User: How does this 63-residue minibinder sit on its target, bacterial small ribosomal subunit protein uS4?

Target: MSEYGTQLREKQKIRRIYGVLEGQFRRYFERASQTRGVTGELLLRFLELRLDNVAYRLGYGSSRAEARQVVRHGHITVNGRRVDIPSYQVRAGDVVAVAESARQHARILAAVEAAAARGFPEWLSVDSANLQATVKAVPVREDMAPDLNEQVVVELYSK

Starting design: MTQEELIVMLAKRFARARAKYDRKVEGMLGGSTEKEETEYEDLIIDAMVAEFILLQEIEEYLQ

The predicted pose of the binder on its target:
Amino acid sequence: MSEYGTQLREKQKIRRIYGVLEGQFRRYFERASQTRGVTGELLLRFLELRLDNVAYRLGYGSSRAEARQVVRHGHITVNGRRVDIPSYQVRAGDVVAVAESARQHARILAAVEAAAARGFPEWLSVDSANLQATVKAVPVREDMAPDLNEQVVVELYSK
Amino acid sequence: MTQEELIVMLAKRFARARAKYDRKVEGMLGGSTEKEETEYEDLIIDAMVAEFILLQEIEEYLQ
Repeated sequence: MSEYGTQLREKQKIRRIYGVLEGQFRRYFERASQTRGVTGELLLRFLELRLDNVAYRLGYGSSRAEARQVVRHGHITVNGRRVDIPSYQVRAGDVVAVAESARQHARILAAVEAAAARGFPEWLSVDSANLQATVKAVPVREDMAPDLNEQVVVELYSK
Repeated sequence: MTQEELIVMLAKRFARARAKYDRKVEGMLGGSTEKEETEYEDLIIDAMVAEFILLQEIEEYLQ
């Protein structure tokens, strides 16, 4: 497989994991890659901190696609306020929760229970009983998928 | 300028970039146009880059 083919395949793998559209993915990488010292880890952290991904990690949907819809329908709050933007960037100290009006959804409760059994990332302090969590810290590379080669994708967009 | 002064300047740049992003988010809650979403993405990328530069300088200073 060519160098370009390897880079493209890795891009598509990252895009599939996080569910990000090609246009949005391209904008993130192109704009950021023009900054000296930008690493693939920074770009993965950006993807990891998306509200739809955080909701998925917390079990507020059984897939990233379902979590994205839960966010779009206004069922997720950040610091007590409904936020319906899937690409919203959470930060350390934010409290992410299921809105009170959505807490009776049986599928959310089942997904949260399954997520708790698998374990939550260390950068989240999770209170599953109250359907909320606090972002303790910025995620580190060890908290992300170990088999991604994000630097190869940075190189694809640096040309 | 000193490294501490540089870090303070970078922190202010990050804070301003994040404030613009936060204001844009406020206007987009409950629905947004394609133009607003494009502008939002530019603002969040600006904040991401500003944060990256700040954190790199802090890490270098602490070593």

Model: It uses two helices and the loop between them. The first helix and loop lie along the target's loop from Arg81 to Arg91. On the second helix, binder Ile44, Ile45 and Met48 cover a patch around target Tyr28 and Phe46, while nearby acidic residues pair with target Arg27 and Arg31. All structures and binding effects here come from a computer model rather than from measurement.

Each mutant is compared with the parent sequence, meaning the best design so far.

User: What do Met28→Asn and Gln56→Asn do together?

Model: Binder Met28 ends the first helix against target Ile85, and Gln56, on the second, grazes target Arg36 and Gly37. The pair gives a large predicted loss. The mutant cannot be placed reliably, so its contacts are unknown. Losing a nonpolar partner for Ile85 may matter, but neither substitution is tested alone.

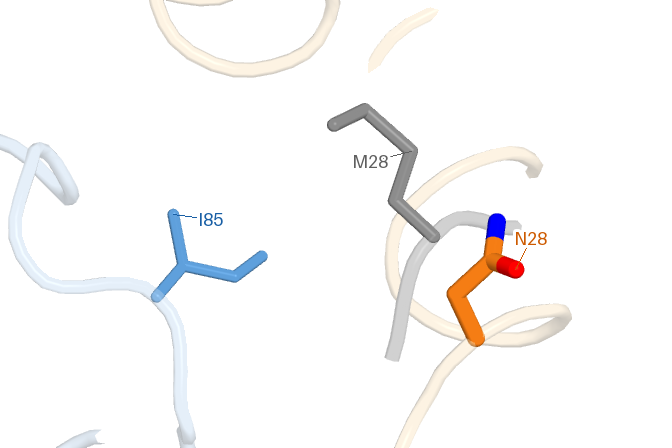
Met28→Asn beside target Ile85, with the old side chain gray, the new one orange and the target's residues blue. The close-ups each come from a single predicted structure, whose polar contacts are dashed; the description keeps to bonds found in a majority of the models.

User: What about Ile44→Leu with Ile45→Ala?

Model: Binder Ile44 rests on target Phe46 and Gln89, and Ile45 on target Arg27, Tyr28 and Arg31. This mutant is predicted to be harmful. Leu44 keeps only Gln89, Ala45 keeps only Arg31, and binder Met48 leaves target Leu43. Thinner packing at the center of the interface is the likely cause.

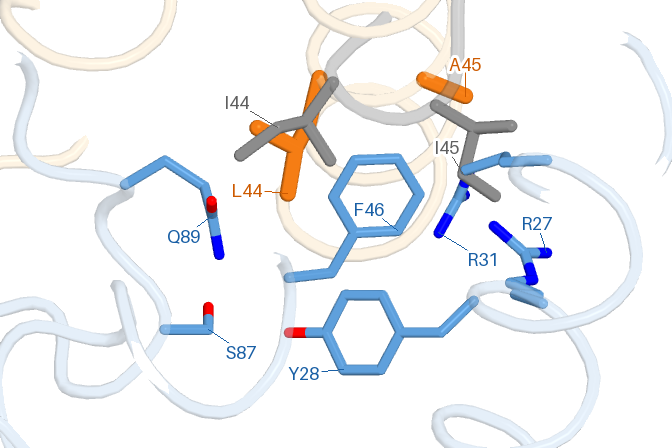
Ile44→Leu and Ile45→Ala near target Arg27, Tyr28, Arg31, Phe46 and Gln89.

User: And Phe52→Val?

Model: Farther along the second helix, Phe52 lies against target Gly37, Val38 and Leu42. Valine brings a predicted gain and joins the parent sequence. It still meets Gly37 and Val38, and binder Tyr40 gains a hydrogen bond to the backbone of target Gln89. A smaller nonpolar group may let the helix settle more comfortably beside this target loop.

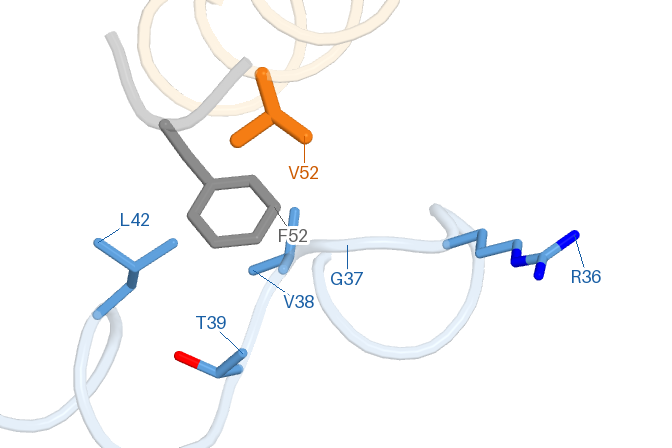
Phe52→Val beside target Gly37, Val38 and Leu42.

User: How does Ile44→Met fare?

Model: Binder Ile44 still contacts target Phe46 and Gln89. The substitution is predicted to be harmless but no improvement, so it is not kept. Methionine holds Gln89 and trades Phe46 for target Tyr28, while binder Tyr40 changes backbone partners. One aromatic contact plausibly makes up for the other.

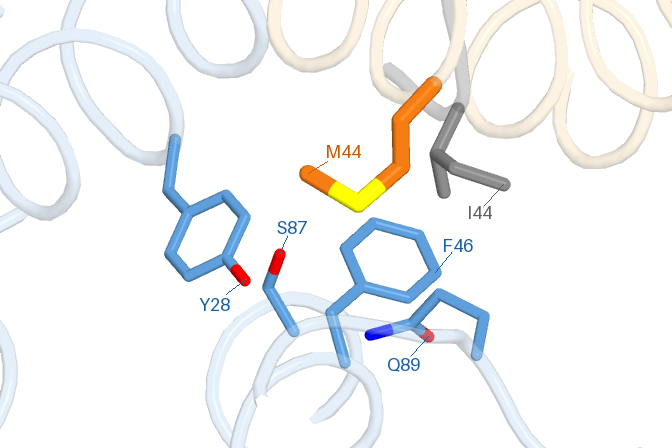
Ile44→Met among target Tyr28, Phe46, Ser87 and Gln89.

User: What happens with Glu41→Met?

Model: In this parent, Glu41 on the second helix touches and hydrogen-bonds to target Ser87. Predicted binding is about unchanged, and glutamate stays. Methionine lies against target Gln24, Arg27 and Tyr28, so added packing may offset the missing hydrogen bond.

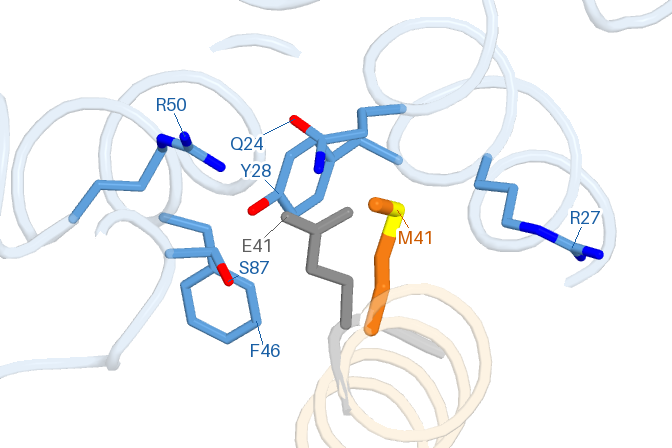
Glu41→Met with target Gln24, Arg27, Tyr28 and Ser87.

User: And Glu41→Lys?

Model: This replaces the same partner of target Ser87, and the result is a large predicted loss. Lysine touches only target Gln24. Binder Tyr40 loses target Tyr88 and Gln89, and binder Gly31 loses its backbone hydrogen bond to target Asp84. Since neutral methionine is tolerated, the trouble is probably a positive charge near target Arg27 and Arg50.

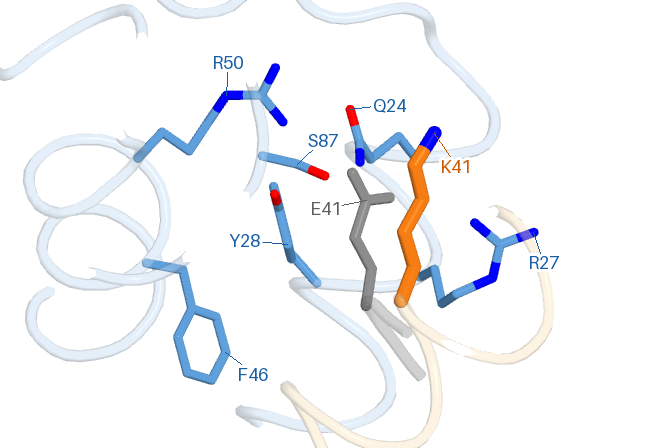
Glu41→Lys with target Gln24, Arg27, Arg50 and Ser87.

User: What if Glu41→His comes with Val52→Lys?

Model: Binder Glu41 bonds to target Ser87, while Val52 sits on target Gly37 and Val38. The combination is predicted to be harmful. His41 makes hydrogen bonds to target Tyr28 and Ser87, and Lys52 to the backbone of Gly37, but binder Gly31 and Gln56 lose theirs to target Asp84 and Arg36. Lysine may suit this arginine-rich surface poorly, though its effect cannot be separated from histidine's.

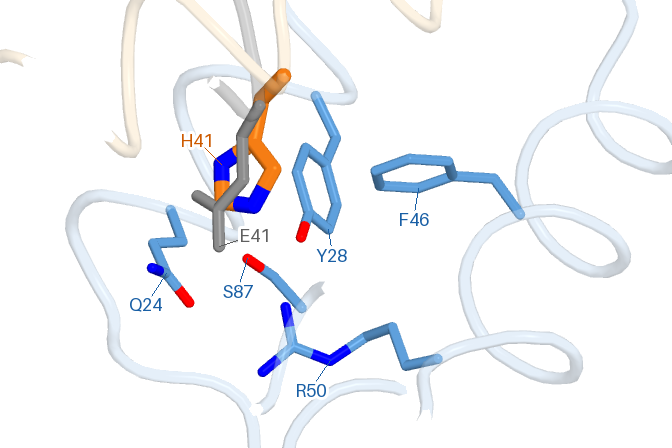
Glu41→His among target Gln24, Tyr28, Phe46 and Ser87.

User: How about Ser32→Glu with Val52→Glu?

Model: Ser32, in the binder's loop, only brushes target Arg72, and Val52 has its contacts with target Gly37 and Val38. The predicted loss is large, and no dependable bound arrangement emerges. Both mutants with a charge at position 52 do worse, which suggests a nonpolar site, although each carries a second substitution.

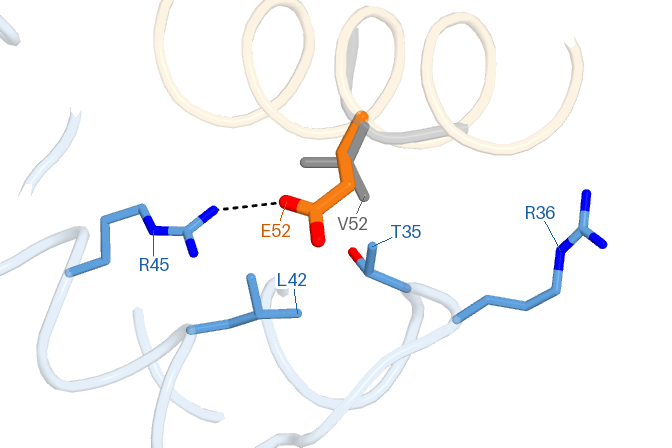
Val52→Glu near target Thr35, Arg36, Leu42 and Arg45, with the old binder laid onto the new pose.

User: What do Arg18→Gln and Ile45→Leu do?

Model: Arg18, on the first helix, touches the similarly charged target Arg91, and Ile45 here contacts target Arg31 and Phe46. The pair is predicted to be neutral, leaving the parent as it is. Gln18 hydrogen-bonds to Arg91 and Leu45 adds target Tyr28, but binder Gly31 loses target Asp84 and Tyr40 loses target Ser87. These changes may cancel.

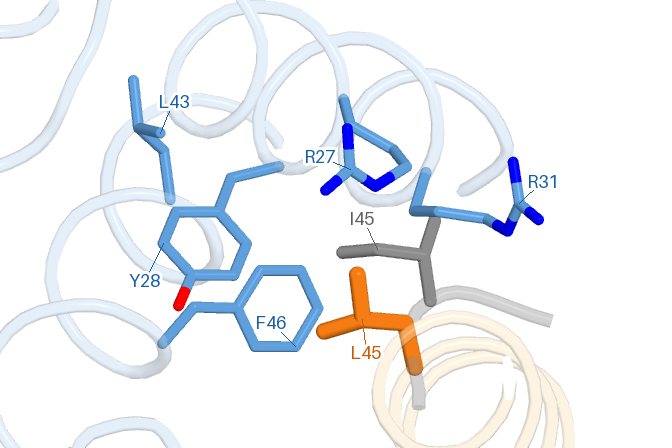
Ile45→Leu beside target Tyr28, Arg31 and Phe46.

User: And Ser32→Thr with Glu37→Gln?

Model: Binder Ser32 skims target Arg72, while Glu37, early in the second helix, forms a salt bridge with it. Together they give a predicted loss. Thr32 makes little contact, and Gln37 hydrogen-bonds to target Ser87, which seems a poor exchange for the charge pair.

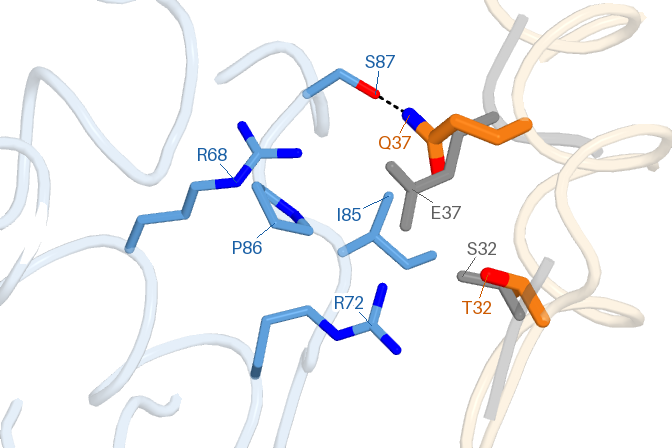
Ser32→Thr and Glu37→Gln near target Arg72, Ile85 and Ser87.

User: What does Glu37→Gln do alone?

Model: It removes the same charged partner of target Arg72, and it too is predicted to be harmful. Gln37 makes only glancing contacts, and binder Asp42 loses its salt bridge to target Arg31. This substitution is enough for a loss without Thr32, and since glutamine is close to glutamate in size, the charge is probably what counts.

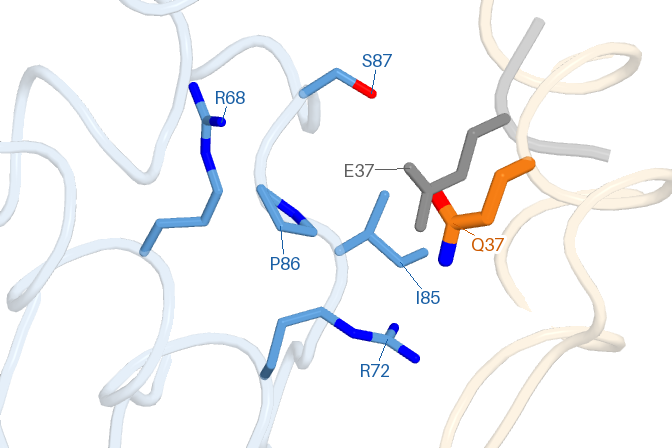
Glu37→Gln near target Arg72, Ile85, Pro86 and Ser87.

User: What about Asp22→Gln with Ile45→Leu?

Model: Asp22, on the first helix, forms a salt bridge with target Arg91, and Ile45 lies on target Arg31 and Phe46. The pair is predicted to be helpful, and both enter the parent sequence. Gln22 hardly reaches Arg91, while Leu45 again adds target Tyr28. Better packing may contribute, but leucine gives no net gain alongside Gln18, so neither substitution can take the credit alone.

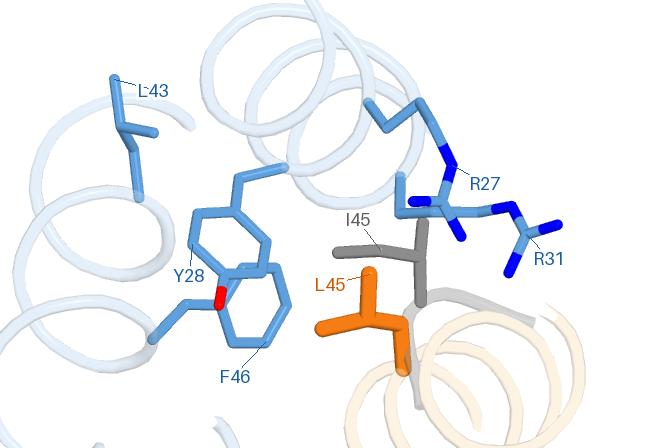
Ile45→Leu with target Tyr28, Arg31 and Phe46.

User: How does Gly31→Glu do?

Model: Gly31, in the binder's loop, hydrogen-bonds through its backbone to target Asp84. Glutamate brings a predicted loss. That bond survives, but binder Glu26 loses its salt bridge to target Arg81 and Leu29 leaves target Val83, despite new contacts with target Arg36 elsewhere. The loop may need glycine's flexibility to seat its neighbors.

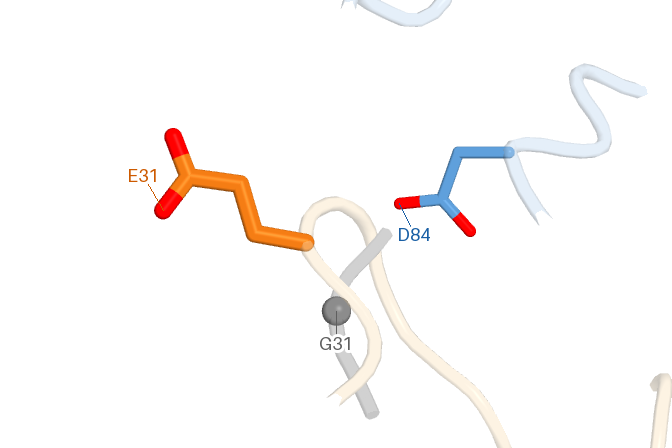
Gly31→Glu beside target Asp84.

User: And Met48→Ala?

Model: Midway along the second helix, Met48 spans target Phe46 and Gln89. Shortening it is predicted to be harmful. Alanine reaches only Phe46, probably leaving unfilled space in the interface.

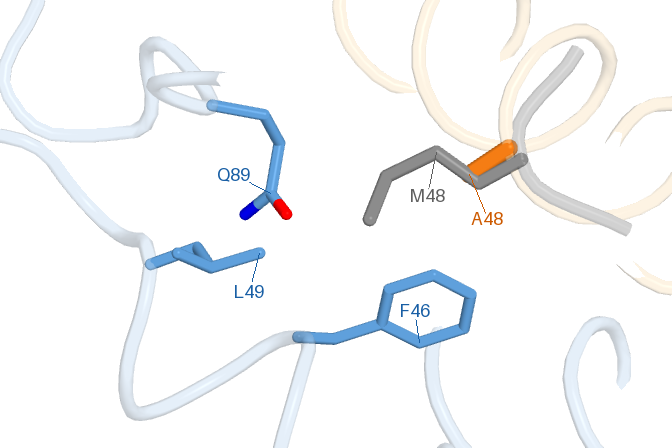
Met48→Ala with target Phe46, Leu49 and Gln89.

User: What about Tyr21→Ala?

Model: In this parent, Tyr21 on the first helix hydrogen-bonds to target Arg91. The mutant shows a large predicted gain and becomes the parent sequence. Ala21 has no consistent target contact, but binder Arg18 now rests against Arg91, and the backbone of Gly30 bonds to target Asp84. Removing the bulky ring may let the helix and loop seat better, though these contacts hardly explain the size of the effect.

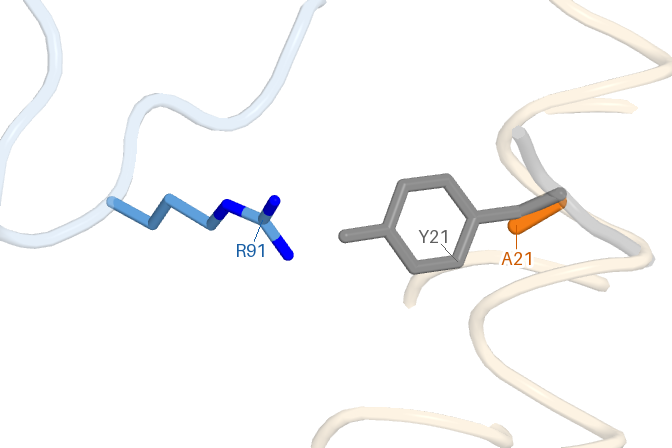
Tyr21→Ala beside target Arg91.

User: What happens with Tyr40→Ile and Met48→Tyr?

Model: Tyr40, on the second helix, leans on target Tyr88 and hydrogen-bonds to the backbone of target Gln89, while Met48 touches target Phe46 and Gln89. The outcome is a large predicted loss. Ile40 contacts target Ile85 instead, and Tyr48 keeps methionine's partners and adds target Leu49. Binder Met28, Leu29 and Gly31 lose their respective holds on target Ile85, Val83 and Asp84, though Leu29 finds others nearby. The missing hydroxyl at 40, the extra bulk at 48, or both could be responsible.

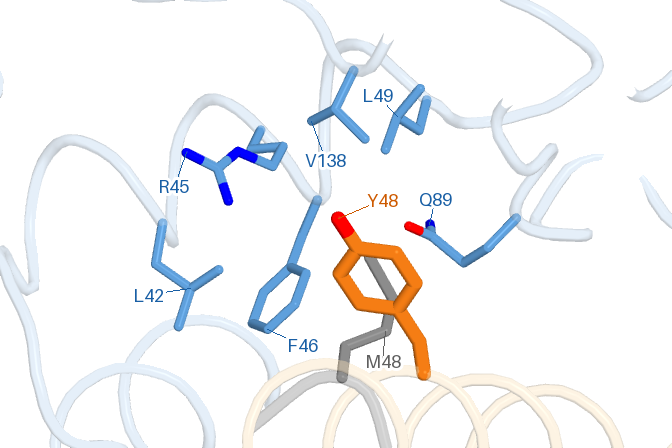
Met48→Tyr among target Leu42, Phe46, Leu49 and Gln89.

User: Which design ranks highest overall?

Model: The one carrying Tyr21→Ala, Asp22→Gln, Ile45→Leu and Phe52→Val. Its predicted binding is far better than the starting design's, and its interface is modelled with confidence.

Sequence: MTQEELIVMLAKRFARARAKAQRKVEGMLGGSTEKEETEYEDLILDAMVAEVILLQEIEEYLQ

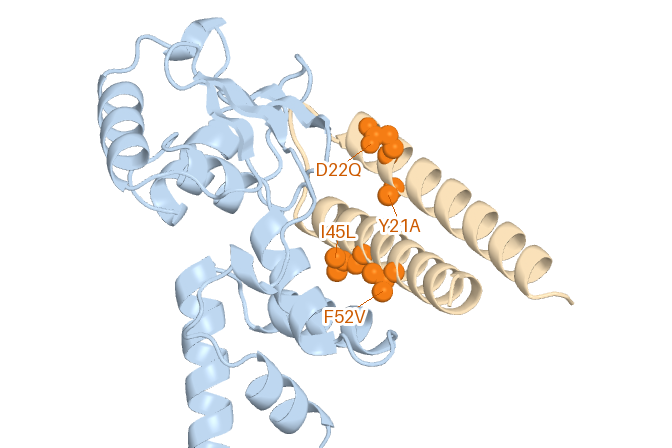
The whole final complex, with the target pale blue, the binder pale orange and side chains that differ from the start as orange spheres.

User: What does this target want from a binder?

Model: The predictions favor a nonpolar center edged with acidic residues. Binder positions 44, 45 and 48 do best with sizable side chains, here isoleucine, leucine and methionine, over target Tyr28, Phe46 and Gln89. Around them, binder Glu26, Glu37, Asp42 and Asp46 pair with target arginines, with the clearest evidence for Glu37 and target Arg72. Binder position 41 accepts glutamate or methionine.

They also favor alanine at binder position 21, compact nonpolar valine at 52 and glycine at 31. Binder Met28 and Tyr40 look worth keeping against the target's loop, and Gln22 works alongside Leu45, though that evidence comes from paired substitutions. The predictions argue against lysine at 41, removing the charge at 37, trimming the center to alanine, restoring the aromatic rings at 21 and 52 and, less certainly, placing either charge at 52.